Substitutions in a minibinder against a Myxococcota CBS domain-containing protein

Target, a CBS domain-containing protein from Myxococcota (possibly one domain of it): MTLSPHTIGSDQKLTLAHKMMREYHLRHLPVLRAGELVGVLSERDLFFLESVAGVDVDIDAVSEAMTADVYTAHPEDYVRDVARVMSLRRYGCAVVMEDSRLLGIFTATDALRYLAEALV

Starting binder, 65 residues: SEELREELERALEEMEALVKRRGDEAVAPEAEAIIKAIMSEEFDDETIEEALEMAREAIARLKRQ

Modelled complex:
Amino acid sequence: MTLSPHTIGSDQKLTLAHKMMREYHLRHLPVLRAGELVGVLSERDLFFLESVAGVDVDIDAVSEAMTADVYTAHPEDYVRDVARVMSLRRYGCAVVMEDSRLLGIFTATDALRYLAEALV
Amino acid sequence: SEELREELERALEEMEALVKRRGDEAVAPEAEAIIKAIMSEEFDDETIEEALEMAREAIARLKRQ
Repeated sequence: MTLSPHTIGSDQKLTLAHKMMREYHLRHLPVLRAGELVGVLSERDLFFLESVAGVDVDIDAVSEAMTADVYTAHPEDYVRDVARVMSLRRYGCAVVMEDSRLLGIFTATDALRYLAEALV
Repeated sequence: SEELREELERALEEMEALVKRRGDEAVAPEAEAIIKAIMSEEFDDETIEEALEMAREAIARLKRQ
């Protein structure tokens, strides 16, 4: 799990998302509006939207590319259950929340790392 | 690349088979779920290489046991 992840605002521009993903080597950004989690922007979503005619990353907002169907998990959830939901629903990550507080992001590679460590 | 992705898929399948062969009923479902989650995503080559390293290390550990 990546603690205290970078986030982006839904009204911010796609070009900022690009800069953040490149600078911090991120594949997912939780999207906030007025401090509330409203979506997740993935690198795949960003590239897909940019292939569409008429998109201008300096003008178009993060909300245009984000996925509003956010999978949230609790820090006490079992990795197996989180990974199963991610697989079944094809989520690329789970946003870890506790009492409306965003604690981190959990990805499929984080799950693989957990499994590899547990096999020892 | 498609070649790296296929290599990762093969490594993850081998890891899962080894976990199942050990008969650990708690770990085998976790391995299956995690492998499915990874295979549902597209990764760049750097991420694939990282995942492949983790899978190969796990395979080596499973074979030593």

The site is mostly helical. Target A108, A111, L112, L115, A116 and L119 form a nonpolar strip, with V79, A83 and S87 alongside and R80, R84 and R113 at the edges. Target R27, E43 and R44 make a charged patch nearby. The binder lays its second helix across the site, with its first and third helices also touching the strip.

All structures and effects here are computed, with outcomes judged from a modelled interface and none measured. Substitutions are always in the binder, and each variant is compared with the parent, the best design up to that point.

1. I34R, I38M and F43M together are predicted to impair binding severely. In the parent, I34 of helix 2 sits among target V79, A111, L112 and L115, while binder I38 lies against target A108 and L112. The binder's loop residue F43 rests on target R27. The variant has no reliable placement on the target. Burying a charge at position 34 is a plausible cause, but the three effects cannot be separated.

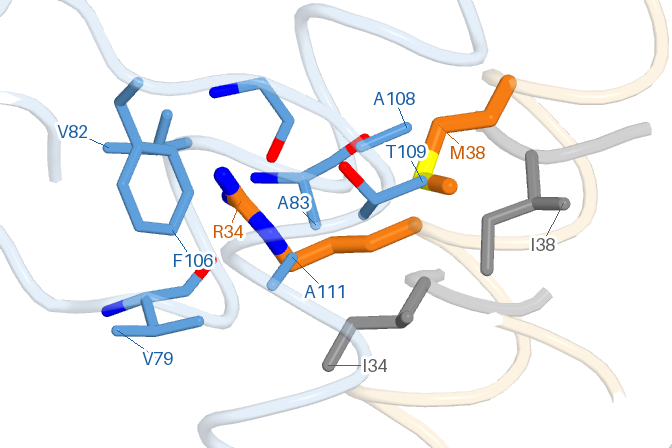
I34R and I38M overlaid on the parent's pose near target V79, A83, A108 and A111, with old side chains gray, new ones orange and target residues blue. Throughout, dashed lines are the polar contacts of just the one model drawn; a bond that most other predictions lack is treated as absent in the text.

2. A58F is predicted to impair binding greatly. The alanine, on helix 3, meets target A116, and with phenylalanine there the model cannot settle on a complex. Two facing alanines let helices approach closely, so there is probably no room for a ring.

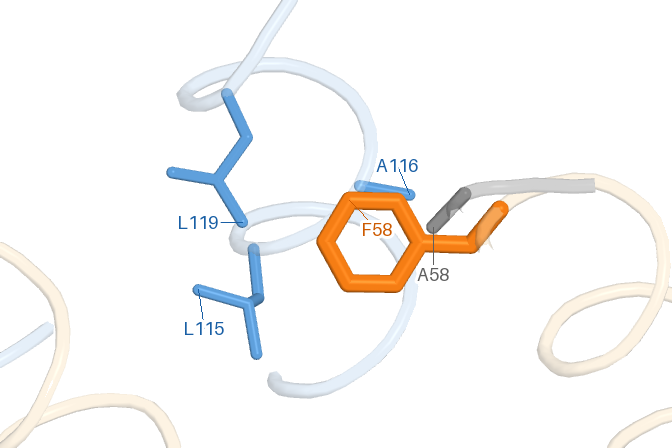
A58F beside target L115, A116 and L119.

3. With I38W, predicted binding is far weaker. The isoleucine's fit against target A108 and L112 gives way to an uncertain pose. Tryptophan is just as able to make nonpolar contacts, which suggests that its bulk is the problem.

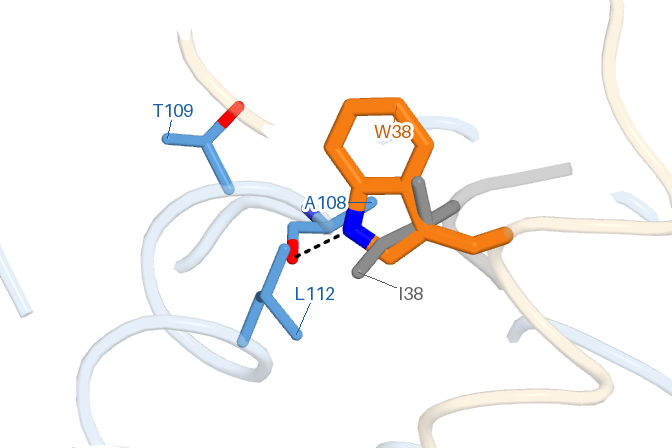
I38W with target A108, T109 and L112.

4. Pairing I34M with D44E is predicted to impair binding sharply. Methionine replaces a branched side chain at the center of the interface with a longer, more flexible one. The loop substitution keeps a negative charge where binder D44 lies close to target E43, so it is unlikely to relieve that repulsion. No dependable pose emerges, and either substitution could be responsible.

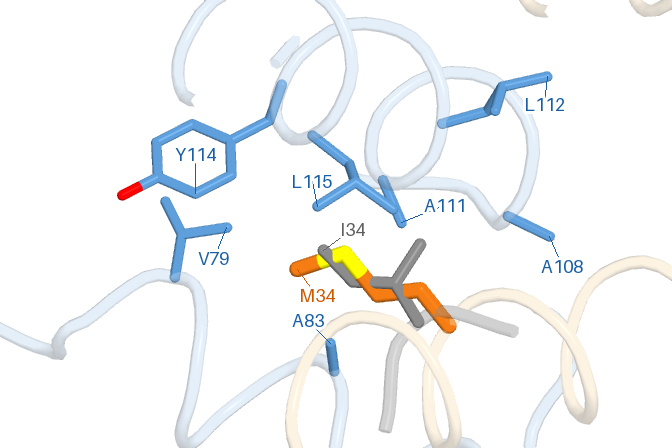
I34M among target V79, A111, L112 and L115.

5. K36Y, A51V and M54F bring a large predicted loss of binding. Binder K36 on helix 2 only grazes target S87, and binder A51 on helix 3 only grazes target L112. Binder M54 is more engaged, lying across target L112 and R113. A rigid ring may fit there less well than pliable methionine, though the variant gives no trustworthy complex in which to check.

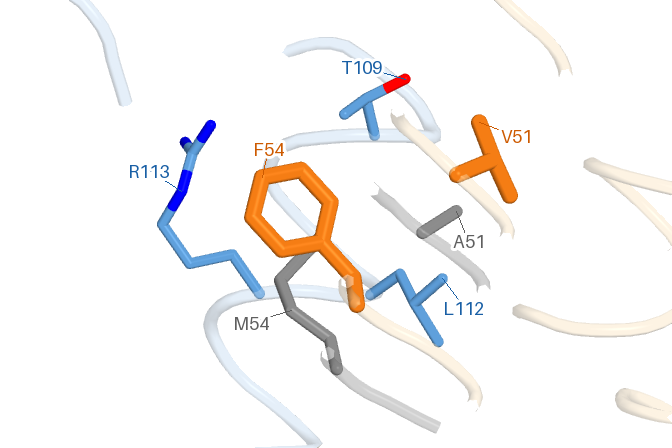
M54F and A51V near target T109, L112 and R113.

6. The combination of E30R and K36T is predicted to impair binding heavily. Binder E30, on helix 2, lies against target R80, so arginine would bring like charges together. That seems a likelier cause than losing the lysine's marginal contact with target S87, but neither is isolated, and the variant's position on the target is unresolved.

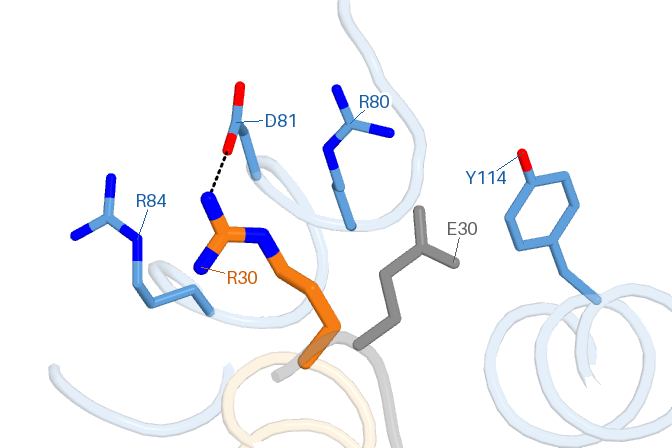
E30R with target R80, D81, R84 and Y114.

7. F43Y with A58G leaves predicted binding about the same. The tyrosine gives up the loop's contact with target R27 and just brushes target A108, while the glycine only skims target A116 and L119. Binder M15 shifts from target L112 and L115 to L119, and binder R61 gains a hydrogen bond to the backbone of target E117. Losses and gains may cancel. The starting design remains the parent.

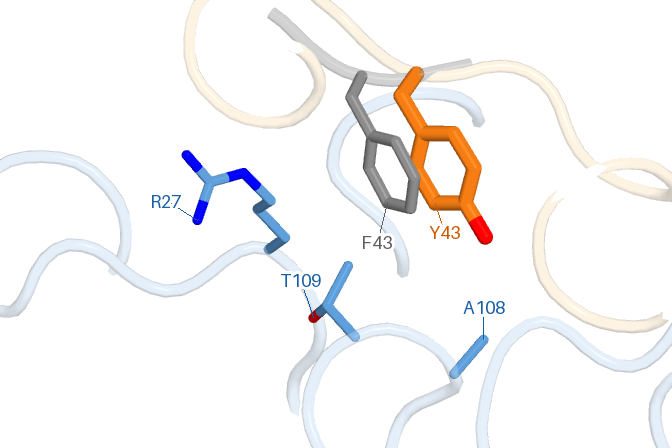
F43Y near target R27, A108 and T109.

8. I34L, A37Q and Q65I are predicted to impair binding by a wide margin. Leucine moves the branch point of the side chain nestled against target A111 and L115. Glutamine puts a longer, polar group where binder A37 meets target S87, and the terminal Q65 had little contact with target L119 and V120 to lose. The complex is too uncertain to show which change matters.

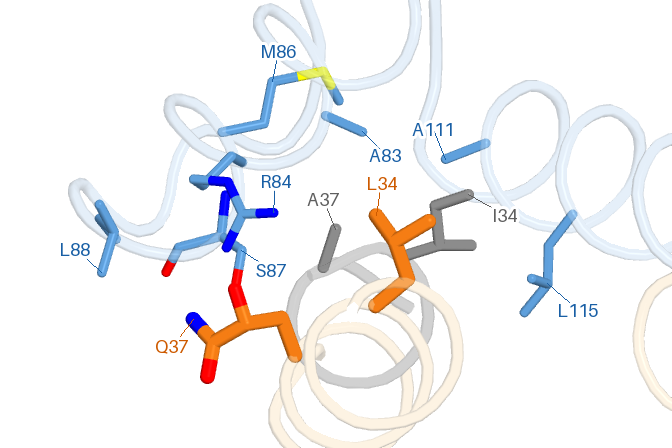
I34L and A37Q with target A83, M86, S87, A111 and L115.

9. A33P is predicted to improve binding. The alanine on helix 2 touches target A83 and R84, whereas the proline lies against R80 and R84. Binder E30 now forms a salt bridge with target R80, binder V27 reaches target L119, and binder I38 adds target T109. Proline often disrupts helices, but here its ring may suit the nonpolar stems of the arginines and help reseat the helix. This variant becomes the parent.

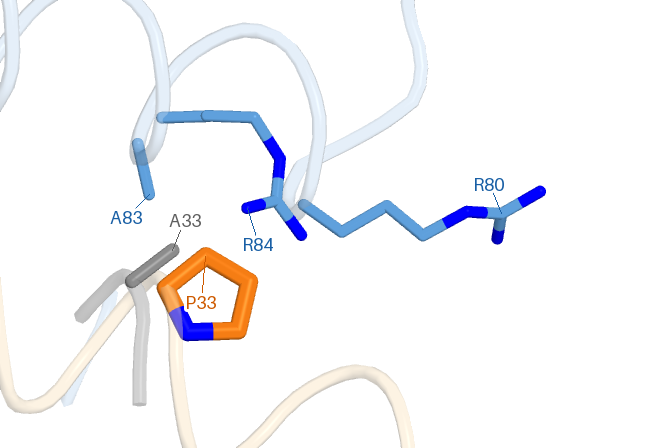
A33P against target R80, A83 and R84.

10. For A58K, the prediction is much weaker binding. In this parent the alanine makes only light contact with target A116 and L119, yet lysine leaves no credible pose. Taken with phenylalanine and glycine, this suggests a narrow gap that accepts only small side chains.

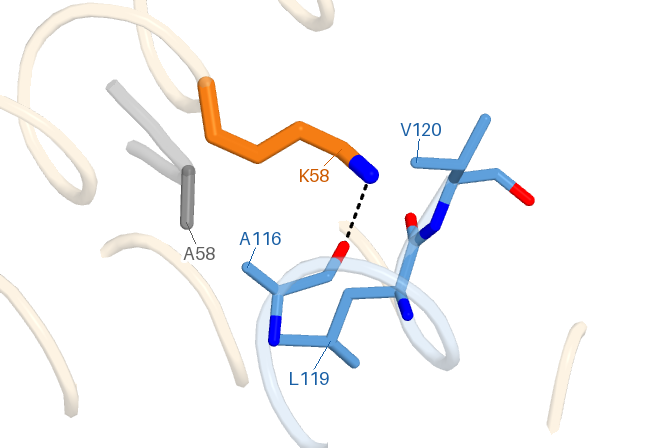
A58K beside target A116, L119 and V120.

11. P33E plus I38Y is predicted to impair binding substantially. Both new residues keep their predecessors' partners: target R80 and R84 for the glutamate, and target A108, T109 and L112 for the tyrosine. Despite small gains elsewhere, binder E30 loses its salt bridge to target R80 and binder M15 leaves target L112. Removing the proline and enlarging position 38 could each contribute. An acid beside two arginines does not ensure a better design.

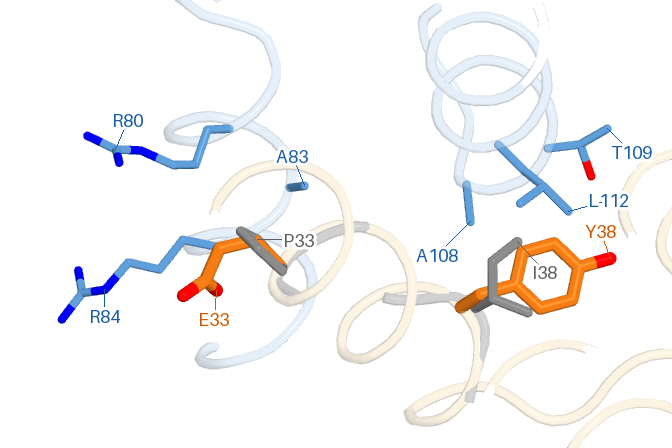
I38Y and P33E with target R80, R84, A108, T109 and L112.

12. I34V makes no appreciable difference to predicted binding. The shorter side chain no longer reaches target V79 but keeps A111, L112 and L115. Hydrogen bonds from binder K36 to target S87 and from binder Q65 to target L119, both involving backbone, also disappear. Valine shares isoleucine's branching next to the backbone, which may preserve the essential fit. The parent keeps I34.

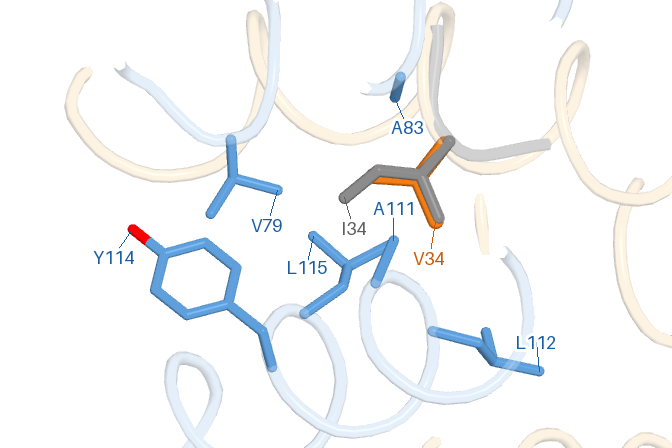
I34V among target V79, A111, L112 and L115.

13. Combining E30L with I34V is predicted to impair binding drastically, and the model finds no convincing arrangement. In the parent, binder E30 lies against target R80 and Y114 and pairs its charge with R80, which leucine cannot do. Since I34V alone is tolerated in this same parent, suspicion falls on E30L, acting alone or with the valine.

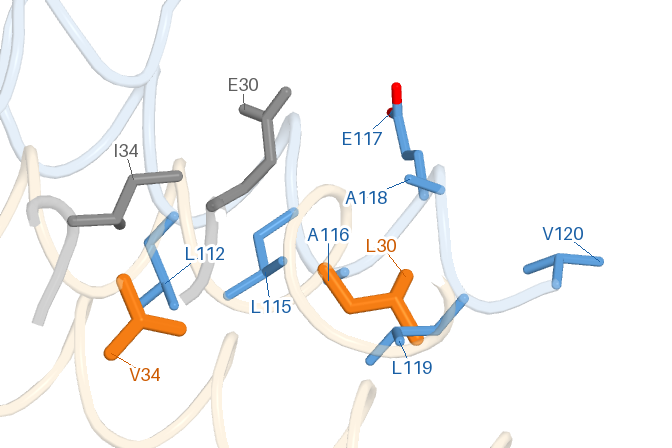
I34V and E30L overlaid on the parent's pose, with target L112, L115, A116 and L119.

14. Predicted binding falls steeply with V27W, A37P and M54L. The parent's V27 touches target A118 and L119, its A37 touches target A83, and its M54 spans target T109, L112 and R113. The variant adds bulk at the first position, a potential helix kink at the second and a branch at the third. With no secure pose, the cause remains open.

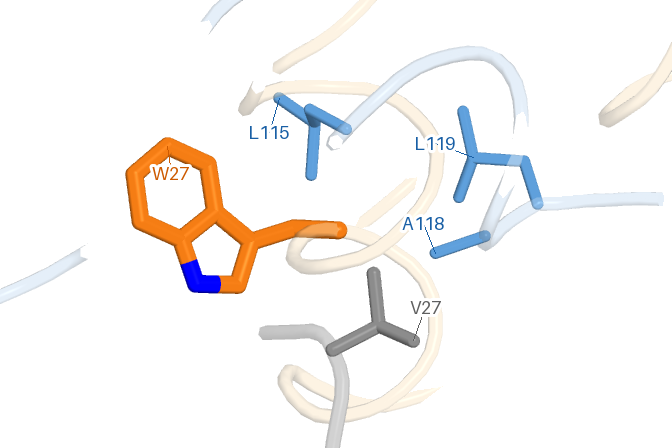
V27W overlaid on the parent's pose near target L115, A118 and L119.

15. I38V is predicted to improve binding. Valine keeps target A108 and L112 and gives up T109, which binder F43 now contacts. Binder M15 gains target A116, and binder R61 hydrogen-bonds to that residue's backbone, although the salt bridge from binder E30 to target R80 is lost. Every variant with methionine, tryptophan or tyrosine at position 38 fares far worse than its parent, so a compact side chain probably lets the binder sit better. The valine is carried forward.

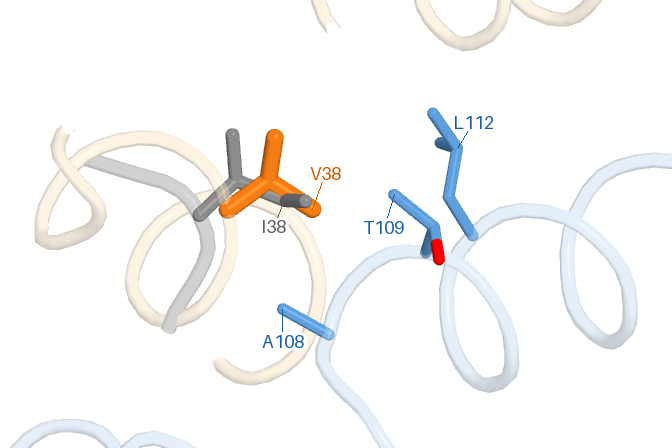
I38V with target A108, T109 and L112.

16. On its own, E30L is predicted to impair binding greatly. Leucine still lies against target R80 and Y114, but the glutamate's hydrogen bond to Y114 is gone. Binder M15 also loses target L112 and A116, and binder R61 loses its hydrogen bond to target A116. Filling the space is evidently not enough: this position seems to need a hydrogen-bond acceptor whose charge suits the adjacent arginine.

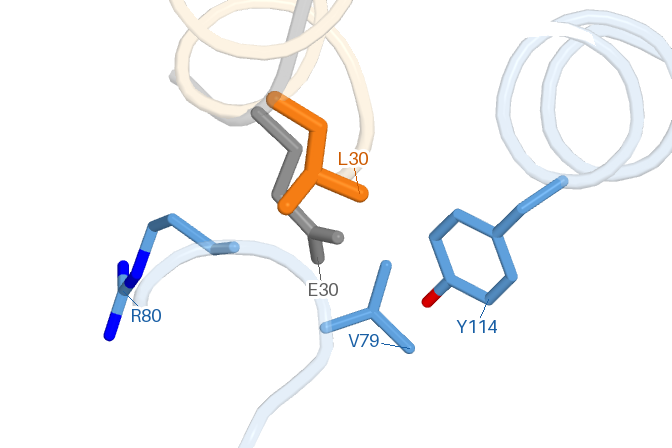
E30L near target V79, R80 and Y114.

17. V27Q and R61A together are predicted to improve binding. On helix 2, glutamine contacts target L119 where valine touched A118. On helix 3, alanine keeps target V120 but forfeits the hydrogen bond to A116. Binder M15 trades target L112, L115 and A116 for L119, binder A58 also settles against L119, and binder E30 regains its salt bridge to target R80. Closer packing around target L119 may explain the gain, though neither substitution can be credited alone. Both pass into the parent.

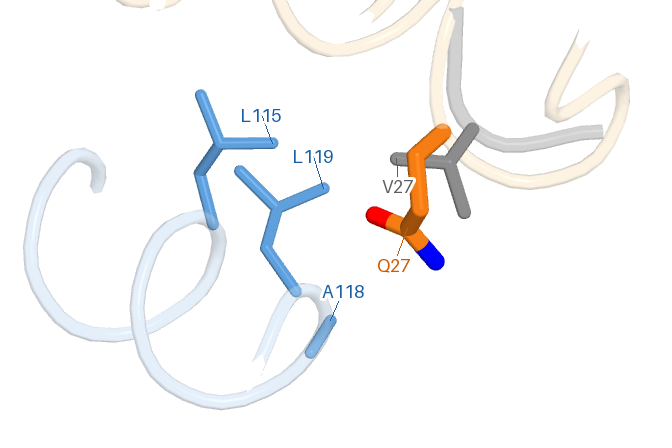
V27Q beside target L115, A118 and L119.

18. With P29E, A37L and L52T, binding is predicted to improve. Binder A37 touches only target A83, while the leucine spans A83, M86, S87 and A108. Position 29 only grazes target R80 before and after, and position 52 has no consistent target contact. Binder E30 gains a hydrogen bond to target Y114, binder I35 gains target L115, and binder I34 loses target L112. The leucine's broader nonpolar coverage is the most visible explanation, but it is not tested alone. All three are kept.

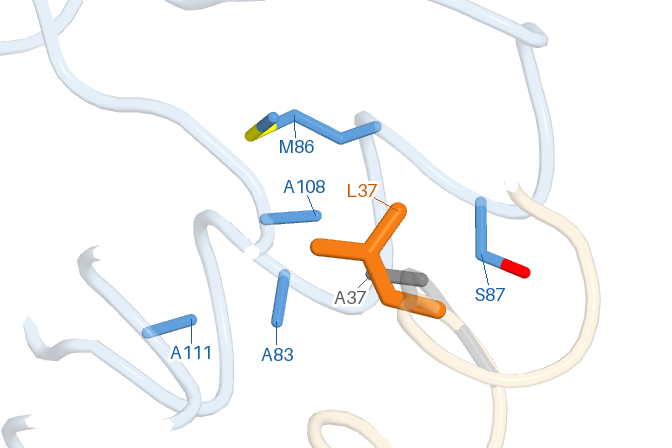
A37L with target A83, M86, S87, A108 and A111.

Variant 18 is the best design overall, carrying V27Q, P29E, A33P, A37L, I38V, L52T and R61A. Its interface is modelled with confidence, and it is predicted to bind far better than the starting design.

Final binder: SEELREELERALEEMEALVKRRGDEAQAEEAEPIIKLVMSEEFDDETIEEATEMAREAIAALKRQ

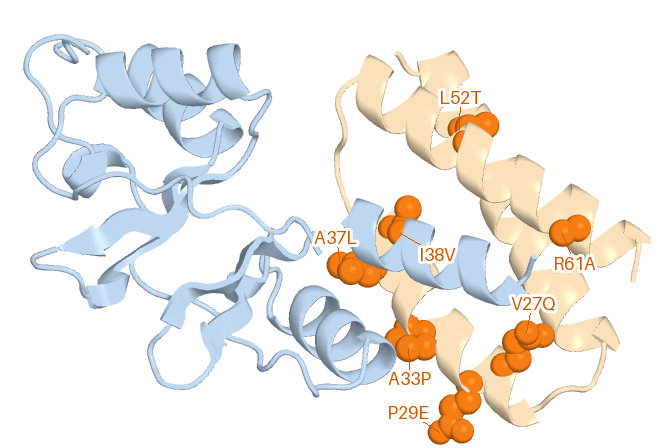
The whole final complex, with the target pale blue, the binder pale orange and side chains that differ from the start as orange spheres.

For this target, the predictions favor a close-fitting nonpolar face centered on binder helix 2. They favor isoleucine or valine at binder position 34, against target A111 and L115, and compact valine at 38, against target A108 and L112. Leucine at 37 covers the patch around target A83 and M86, although its support comes from a combined change. Binder M15, V19, Q27 and L62 gather around target L119, and binder M54 covers target L112 and R113. Position 58, facing target A116, is best kept small.

At the target's arginine-rich edge, the predictions favor proline at binder position 33 against target R80 and R84, and glutamate at 30, which hydrogen-bonds to target Y114 in the final model. That model also pairs binder D44 and E46 with target R27 and binder E42 with target R44. No variant isolates those salt bridges, and binder D44 remains close to the like charge of target E43.

The clearest things to avoid, each predicted to be costly on its own, are tryptophan at binder position 38, phenylalanine or lysine at 58, and leucine in place of the glutamate at 30. Arginine at 30, arginine, methionine or leucine at 34, and phenylalanine or leucine at 54 appear only in unfavorable combinations, so they call for caution without being individually ruled out.